Q: The target is a tail protein from a viral metagenome, possibly a single domain of it: MAISSVKAALAVDLAAITTANGYSTNTAKVYKVPKMLHEVDTTYMPAWSVFLINSPALFDNESGVGYELNYGVIAFNKVDVDEDESGDMEDILVLMFEDFVSKMKTGTTLKLDGVQEIRIRDFFPMLDVLKGQAYIPITIHYYGG

The starting design is this minibinder: LPKMKYPIMVQLVEARDKKDPSKIYRALAFYKTPDGKDAYYVDPKTAKEFTTDDVVVIKVLKNLN

A model of the two together, with the target as the first chain:
């Protein structure tokens, strides 16, 4: 029942990563379905995609049920630079990752009943010429009674 | 390029190019099926994208989900 609230909270938290809220990233779009770079219109960047990968049980007993909720998060951004390269696509994606780390510590997902921990497991930037994406695997330890 | 579908598992892998066996990529594999026959791959260093038509997994380096 509350597991569906985890994805919703993740999406709300990602949408709140804005310059108005004190972040470096001004999020324009959050997709609650898987997206790859070629599927995201640059007019909607900076963007995020969030989706559940799998949810293996940690335990299922008379005291309750525990899950590892494995989510994929993909960041998307673009640079508006000429051929002399005054910006760095990797640096922009690193800023998005730092904002994500900060939001995961302070946002609504960690405050949901049953959510015990959010582990950010890695950061994989994937750079094209003037745009890029970064895959951010996370695990949410969820205990429901 | 095909649309990404909901993956059920993601791994960091070494994958061999089917057309040039000397080319080995370190790639993120997004699997749609448990048997790996429907999967999407991306090389983190170059953003180059592949499908199961292009590469074969030769080694699993890390299970990411």

A: All structures and outcomes here are computed predictions, not experimental measurements.

Q: What does E49W do in the binder's fourth strand?

A: It is predicted to be deleterious. Glutamate hydrogen-bonds to the target's H38, and losing that bond may matter, but the mutant's pose is too uncertain to interpret.

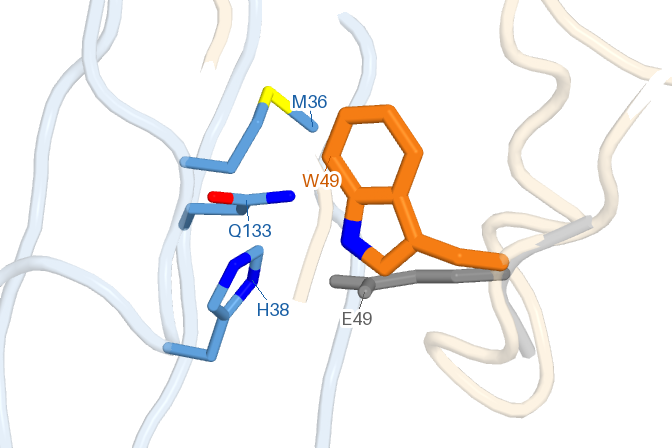
E49W overlaid on the parent's pose near target M36, H38 and Q133, with the old side chain gray, the new one orange and target residues blue. Throughout, dashed lines are the polar contacts of just the one model drawn; the description keeps to bonds found in a majority of the models.

Q: What about N65Q, at the binder's C-terminus?

A: Predicted affinity stays about the same. Asparagine lies against target I53 and N70 and hydrogen-bonds to Y135. Glutamine keeps the amide on a longer arm, but cannot be placed reliably.

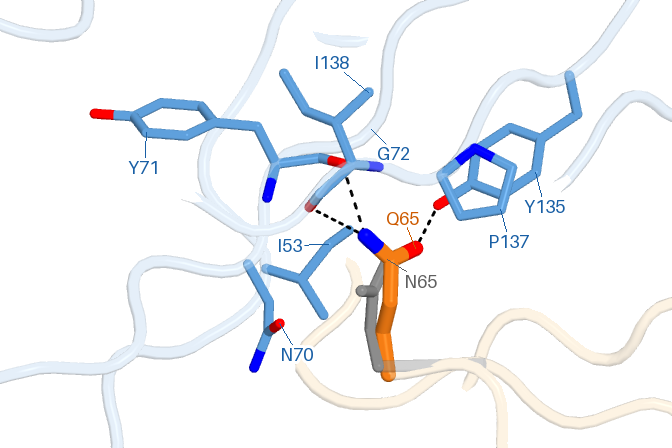
N65Q near target I53, N70 and Y135.

Q: And Y6Q, in the N-terminal loop?

A: It is predicted to be neutral. Tyrosine rests against target V33, P34 and F51. The mutant's pose is uncertain, but the result suggests the ring is dispensable.

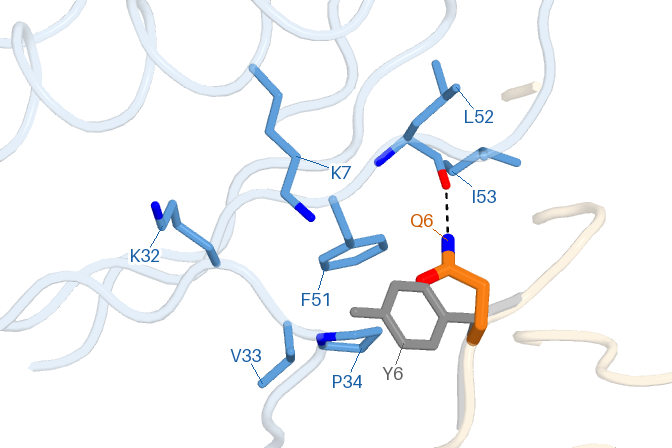
Y6Q near target V33, P34 and F51.

Q: How do P7R and N65E fare together?

A: The mutant comes out behind in the prediction. Charges replace both a loop proline touching target P34, F51 and I53 and the amide bonded to Y135. Either could be responsible, and no dependable pose emerges.

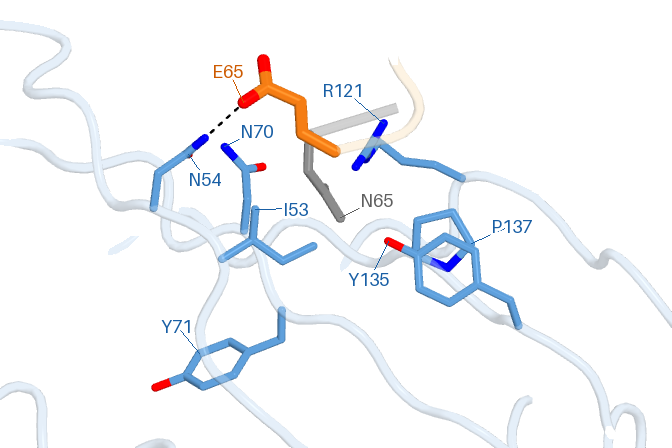
N65E near target I53, N70 and Y135.

Q: What happens with P44M, in the loop after strand three?

A: Predicted affinity increases, and this mutant becomes the parent. Proline only grazes target P125, M126 and L127, whereas methionine settles against F124 and M126. Its longer, flexible side chain probably covers more of this hydrophobic patch.

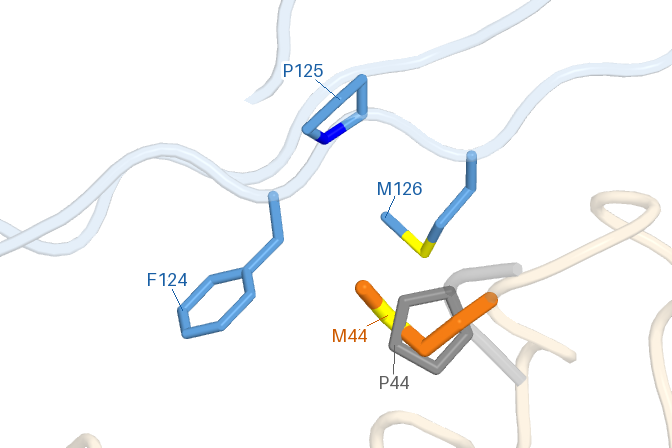
P44M near target F124, P125 and M126.

Q: What about Y6N with E49W?

A: The pair comes out far ahead in the prediction and joins M44 in the parent. Binder N6 keeps target P34, gives up V33 and F51, and hydrogen-bonds to the L52 backbone. Binder W49 trades H38 for packing against M36 and Q133, plus a hydrogen bond to Q133. Some contacts of binder L1, M4 and P7 disappear.

A short amide suits an exposed backbone, and tryptophan offers both nonpolar surface and a hydrogen-bond donor. Still, neither mutation can claim the gain, especially as E49W alone is expected to hurt the starting design.

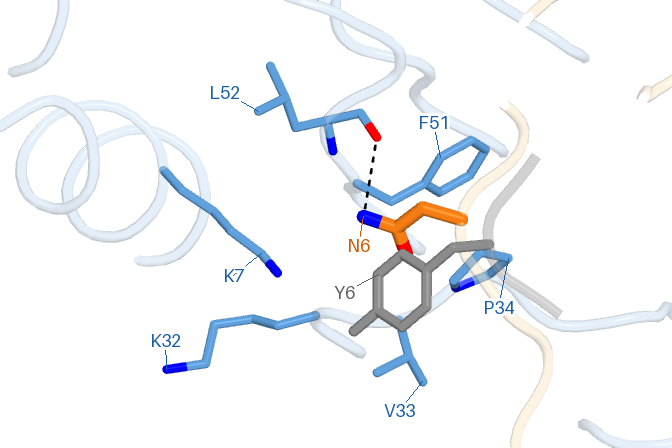
Y6N near target P34, F51 and L52.

Q: How does A47L do, in strand four?

A: Predicted affinity decreases sharply. Alanine touches target M126, while leucine also reaches L127, D128 and Q133, and binder N6 loses its bond to the L52 backbone. The extra bulk may shift the binder out of a snug fit.

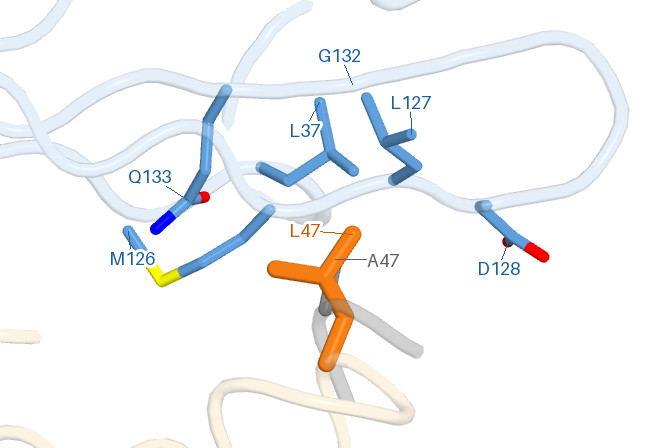
A47L near target M126, L127, D128 and Q133.

Q: And L28M, in strand two?

A: It is predicted to be strongly deleterious. Both side chains meet target F124, M126 and Y135, so the contacts do not explain it. Leucine's branched, less flexible shape may fit better.

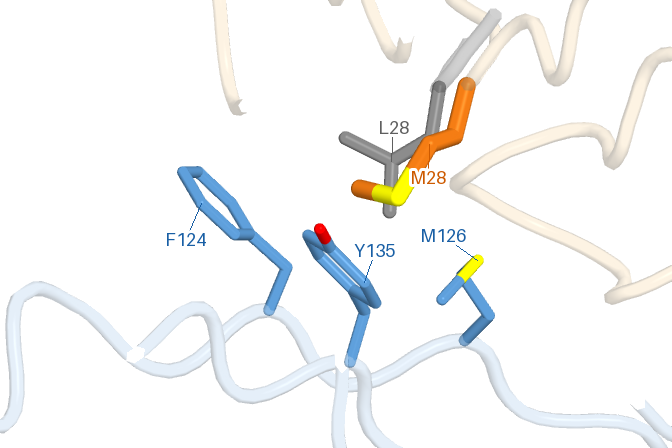
L28M near target F124, M126 and Y135.

Q: What do M9K and N65Q do together?

A: They are expected to hurt a great deal. In the parent, M9 in strand one only brushes target I53, and the N65 backbone hydrogen-bonds to R121. The mutant has no trustworthy pose, leaving the cause open.

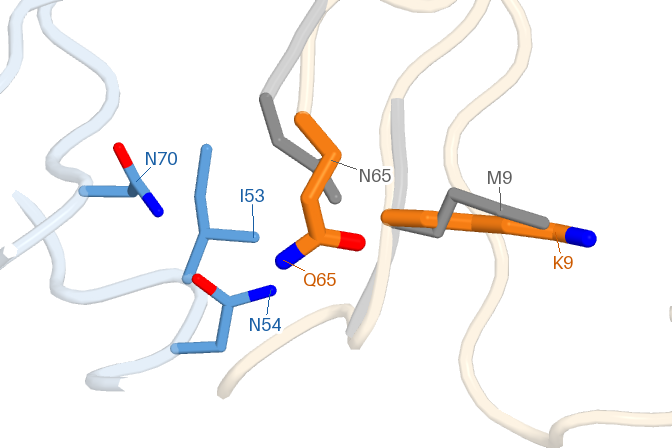
N65Q and M9K overlaid on the parent's pose near target I53, N54 and N70.

Q: What about D43T with N65D?

A: This mutant falls far behind in the prediction. Position 43, in strand three, hardly meets target M126 either way. Binder D65 keeps the backbone bond to R121, touches I53 and hydrogen-bonds to N54. These added contacts do not account for the loss.

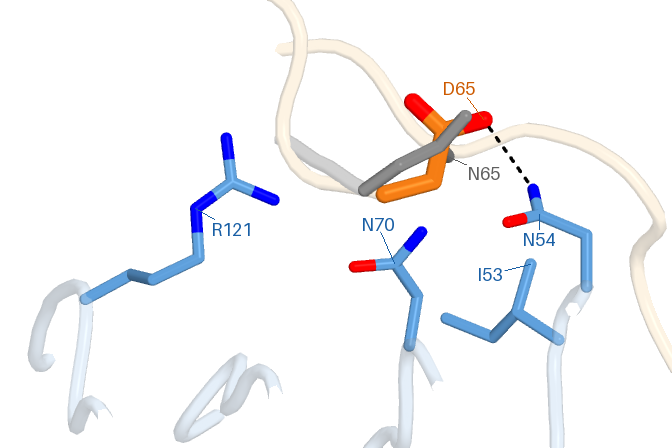
N65D near target I53, N54 and R121.

Q: And L1D with V42Y?

A: A large decrease in affinity is predicted. The N-terminal residue has no lasting target contact before or after. In strand three, valine touches target M126 and tyrosine adds M36. The ring may crowd that space, though its effect is not isolated.

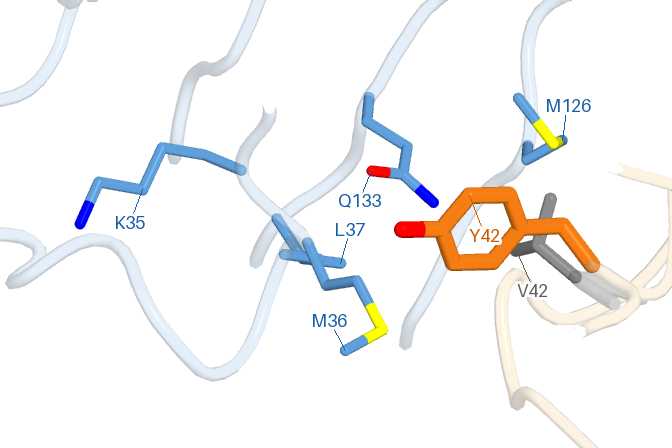
V42Y near target M36 and M126.

Q: How do N6P and W49E fare?

A: They are predicted to be highly deleterious. Proline stays against target P34 but cannot donate a hydrogen bond, and the link to the L52 backbone goes. Glutamate keeps M36 but swaps Q133 for bonds to H38 and the L37 backbone. Either loss could matter.

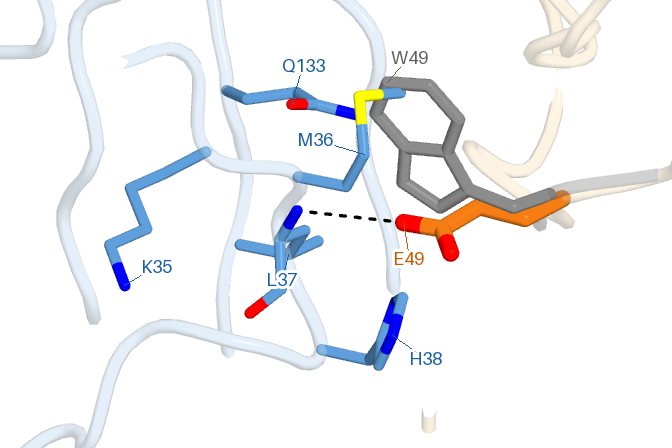
W49E near target M36, L37, H38 and Q133.

Q: What if W49E is paired with V56E?

A: Predicted affinity drops steeply. Binder E49 leaves target M36 and Q133 to bond with H38 and the L37 backbone. Position 56, in strand five, stays off the interface. Losing tryptophan is a plausible cause, although V56E could affect the fold.

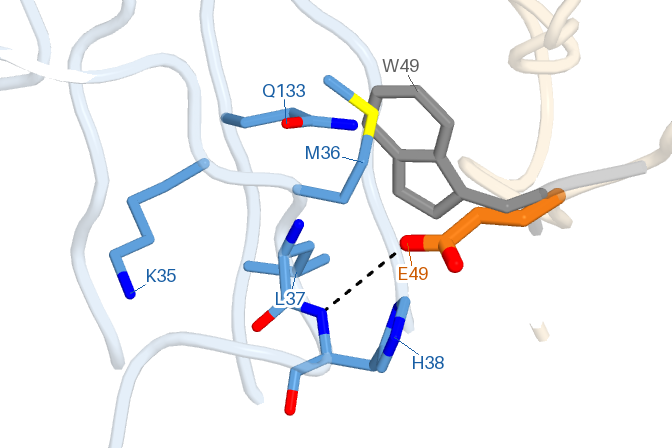
W49E near target M36, L37, H38 and Q133.

Q: What about K45L with N65R?

A: The prediction puts them far behind the parent. Loop position 45 only skims target L127 either way. Binder R65 forms a salt bridge with target E68, bonds to N54 through its backbone and touches N70, but also lies against the positively charged R121. Repulsion there may contribute.

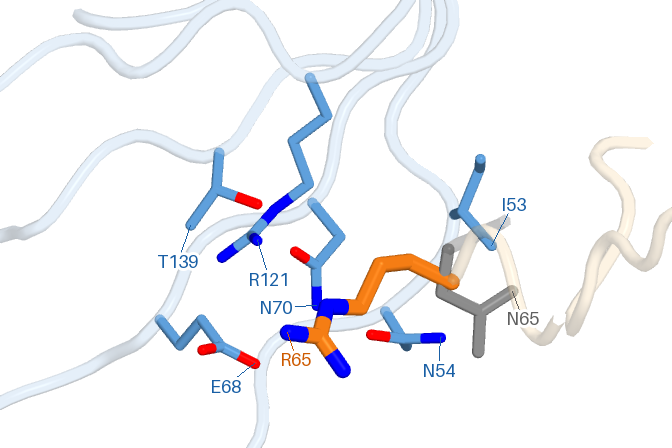
N65R near target N54, E68, N70 and R121.

Q: And K45R with A47V?

A: The combination is expected to hurt badly. Arginine, like lysine, scarcely reaches target L127. Valine extends beyond M126 to L37, L127 and Q133, while binder L28 loses target F124. As with A47L, this suggests limited room, though K45R may share the blame.

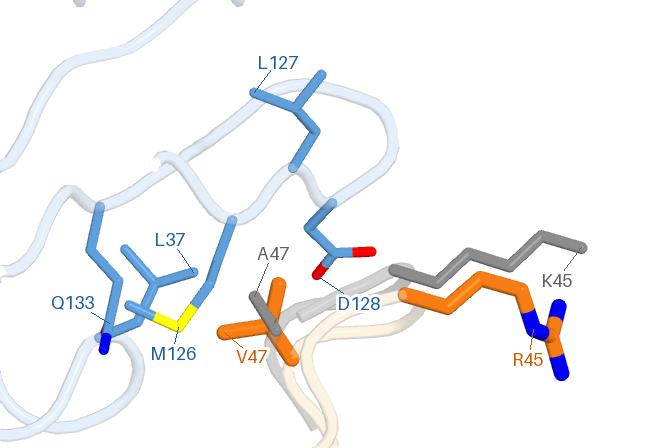
A47V and K45R near target L37, M126, L127 and Q133.

Q: What do A27T and W49E do?

A: Predicted affinity decreases greatly. Position 27, in strand two, makes no stable target contact either way. Binder E49 exchanges target M36 and Q133 for H38, and binder N6 loses its bond to L52. The recurring losses with W49E point to tryptophan's value, but each involves a second mutation.

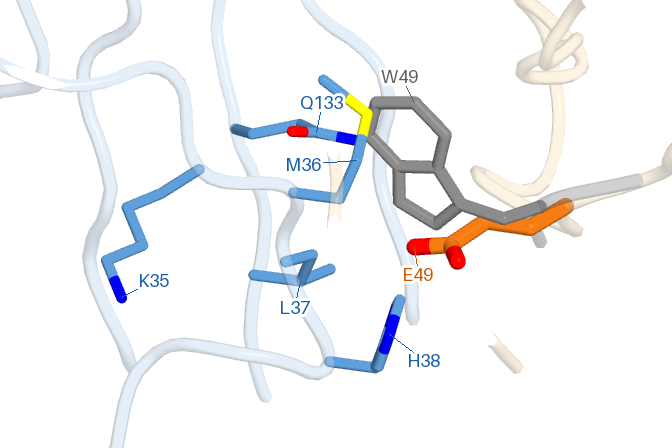
W49E near target M36, H38 and Q133.

Q: How about I8F with K45Y?

A: This pair comes out far behind in the prediction. Isoleucine, in strand one, only grazes target I53 and N54, and phenylalanine bonds to N54 just through its backbone. Tyrosine, like lysine, hardly touches L127. Neither ring finds real packing on the target, but the size of the loss is unexplained.

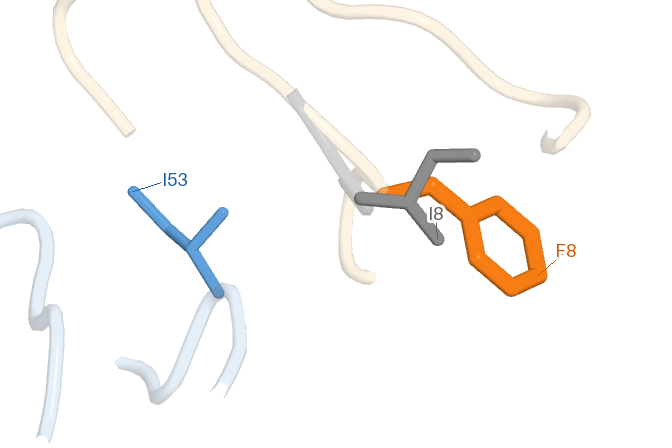
I8F near target I53.

Q: And K32Q with N65Q?

A: They are predicted to be beneficial, and both are kept. Loop position 32 stays away from the target. Position 65 gives up its backbone bond to target R121 for one to N54, nestles against I53, N70 and P137, and hydrogen-bonds to Y135 and the Y71 and I138 backbones. Binder L1 also gains target M36 and H38, and binder I8 bonds to N54 through its backbone.

Glutamine's reach may help it find these partners. However, N65Q is predicted to be neutral in the starting design and strongly deleterious with M9K, so context or K32Q may matter too.

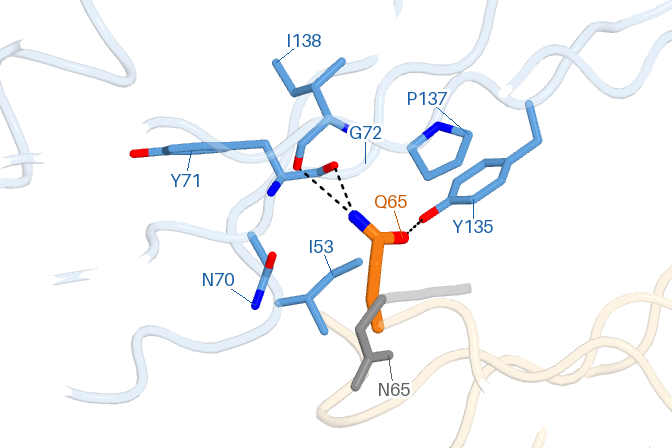
N65Q near target I53, N70, Y71, Y135, P137 and I138.

Q: Which design is best overall?

A: The one carrying Y6N, K32Q, P44M, E49W and N65Q comes out far ahead of the start in the prediction, with a confidently modelled interface: LPKMKNPIMVQLVEARDKKDPSKIYRALAFYQTPDGKDAYYVDMKTAKWFTTDDVVVIKVLKNLQ

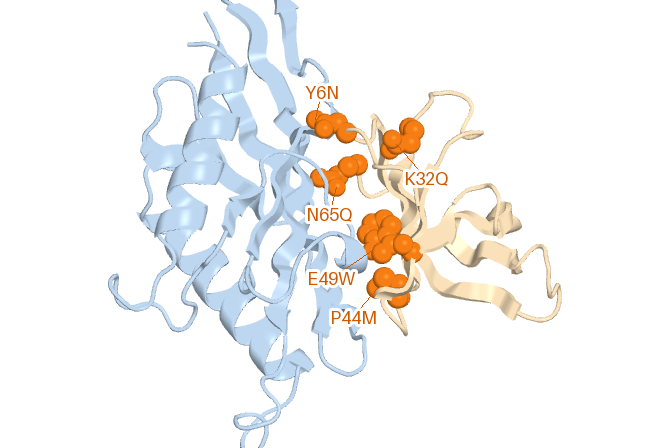
The final complex, with the target pale blue, the binder pale orange and side chains that differ from the start as orange spheres.

Q: What does this target want from a binder?

A: The predictions favor well-fitted hydrophobic cover for target F124, M126 and Y135: leucine at binder position 28, methionine at 44 and a small alanine at 47, supported by V10, F30, V42 and L64.

Around that patch, they favor tryptophan at 49 against target M36 and Q133, together with asparagine at 6 bonding to the L52 backbone, and glutamine at 65 reaching Y135 and nearby backbone groups. These choices are supported only in combination with other mutations. Binder K62 also keeps its salt bridge to target D122.

The predictions disfavor extra bulk at 47 and methionine at 28. With less certainty, because the mutations come in pairs, they also disfavor tyrosine at 42, a return to glutamate at 49 and charged side chains at 65. Added contacts alone are a poor guide, since several mutants gain them while predicted affinity falls.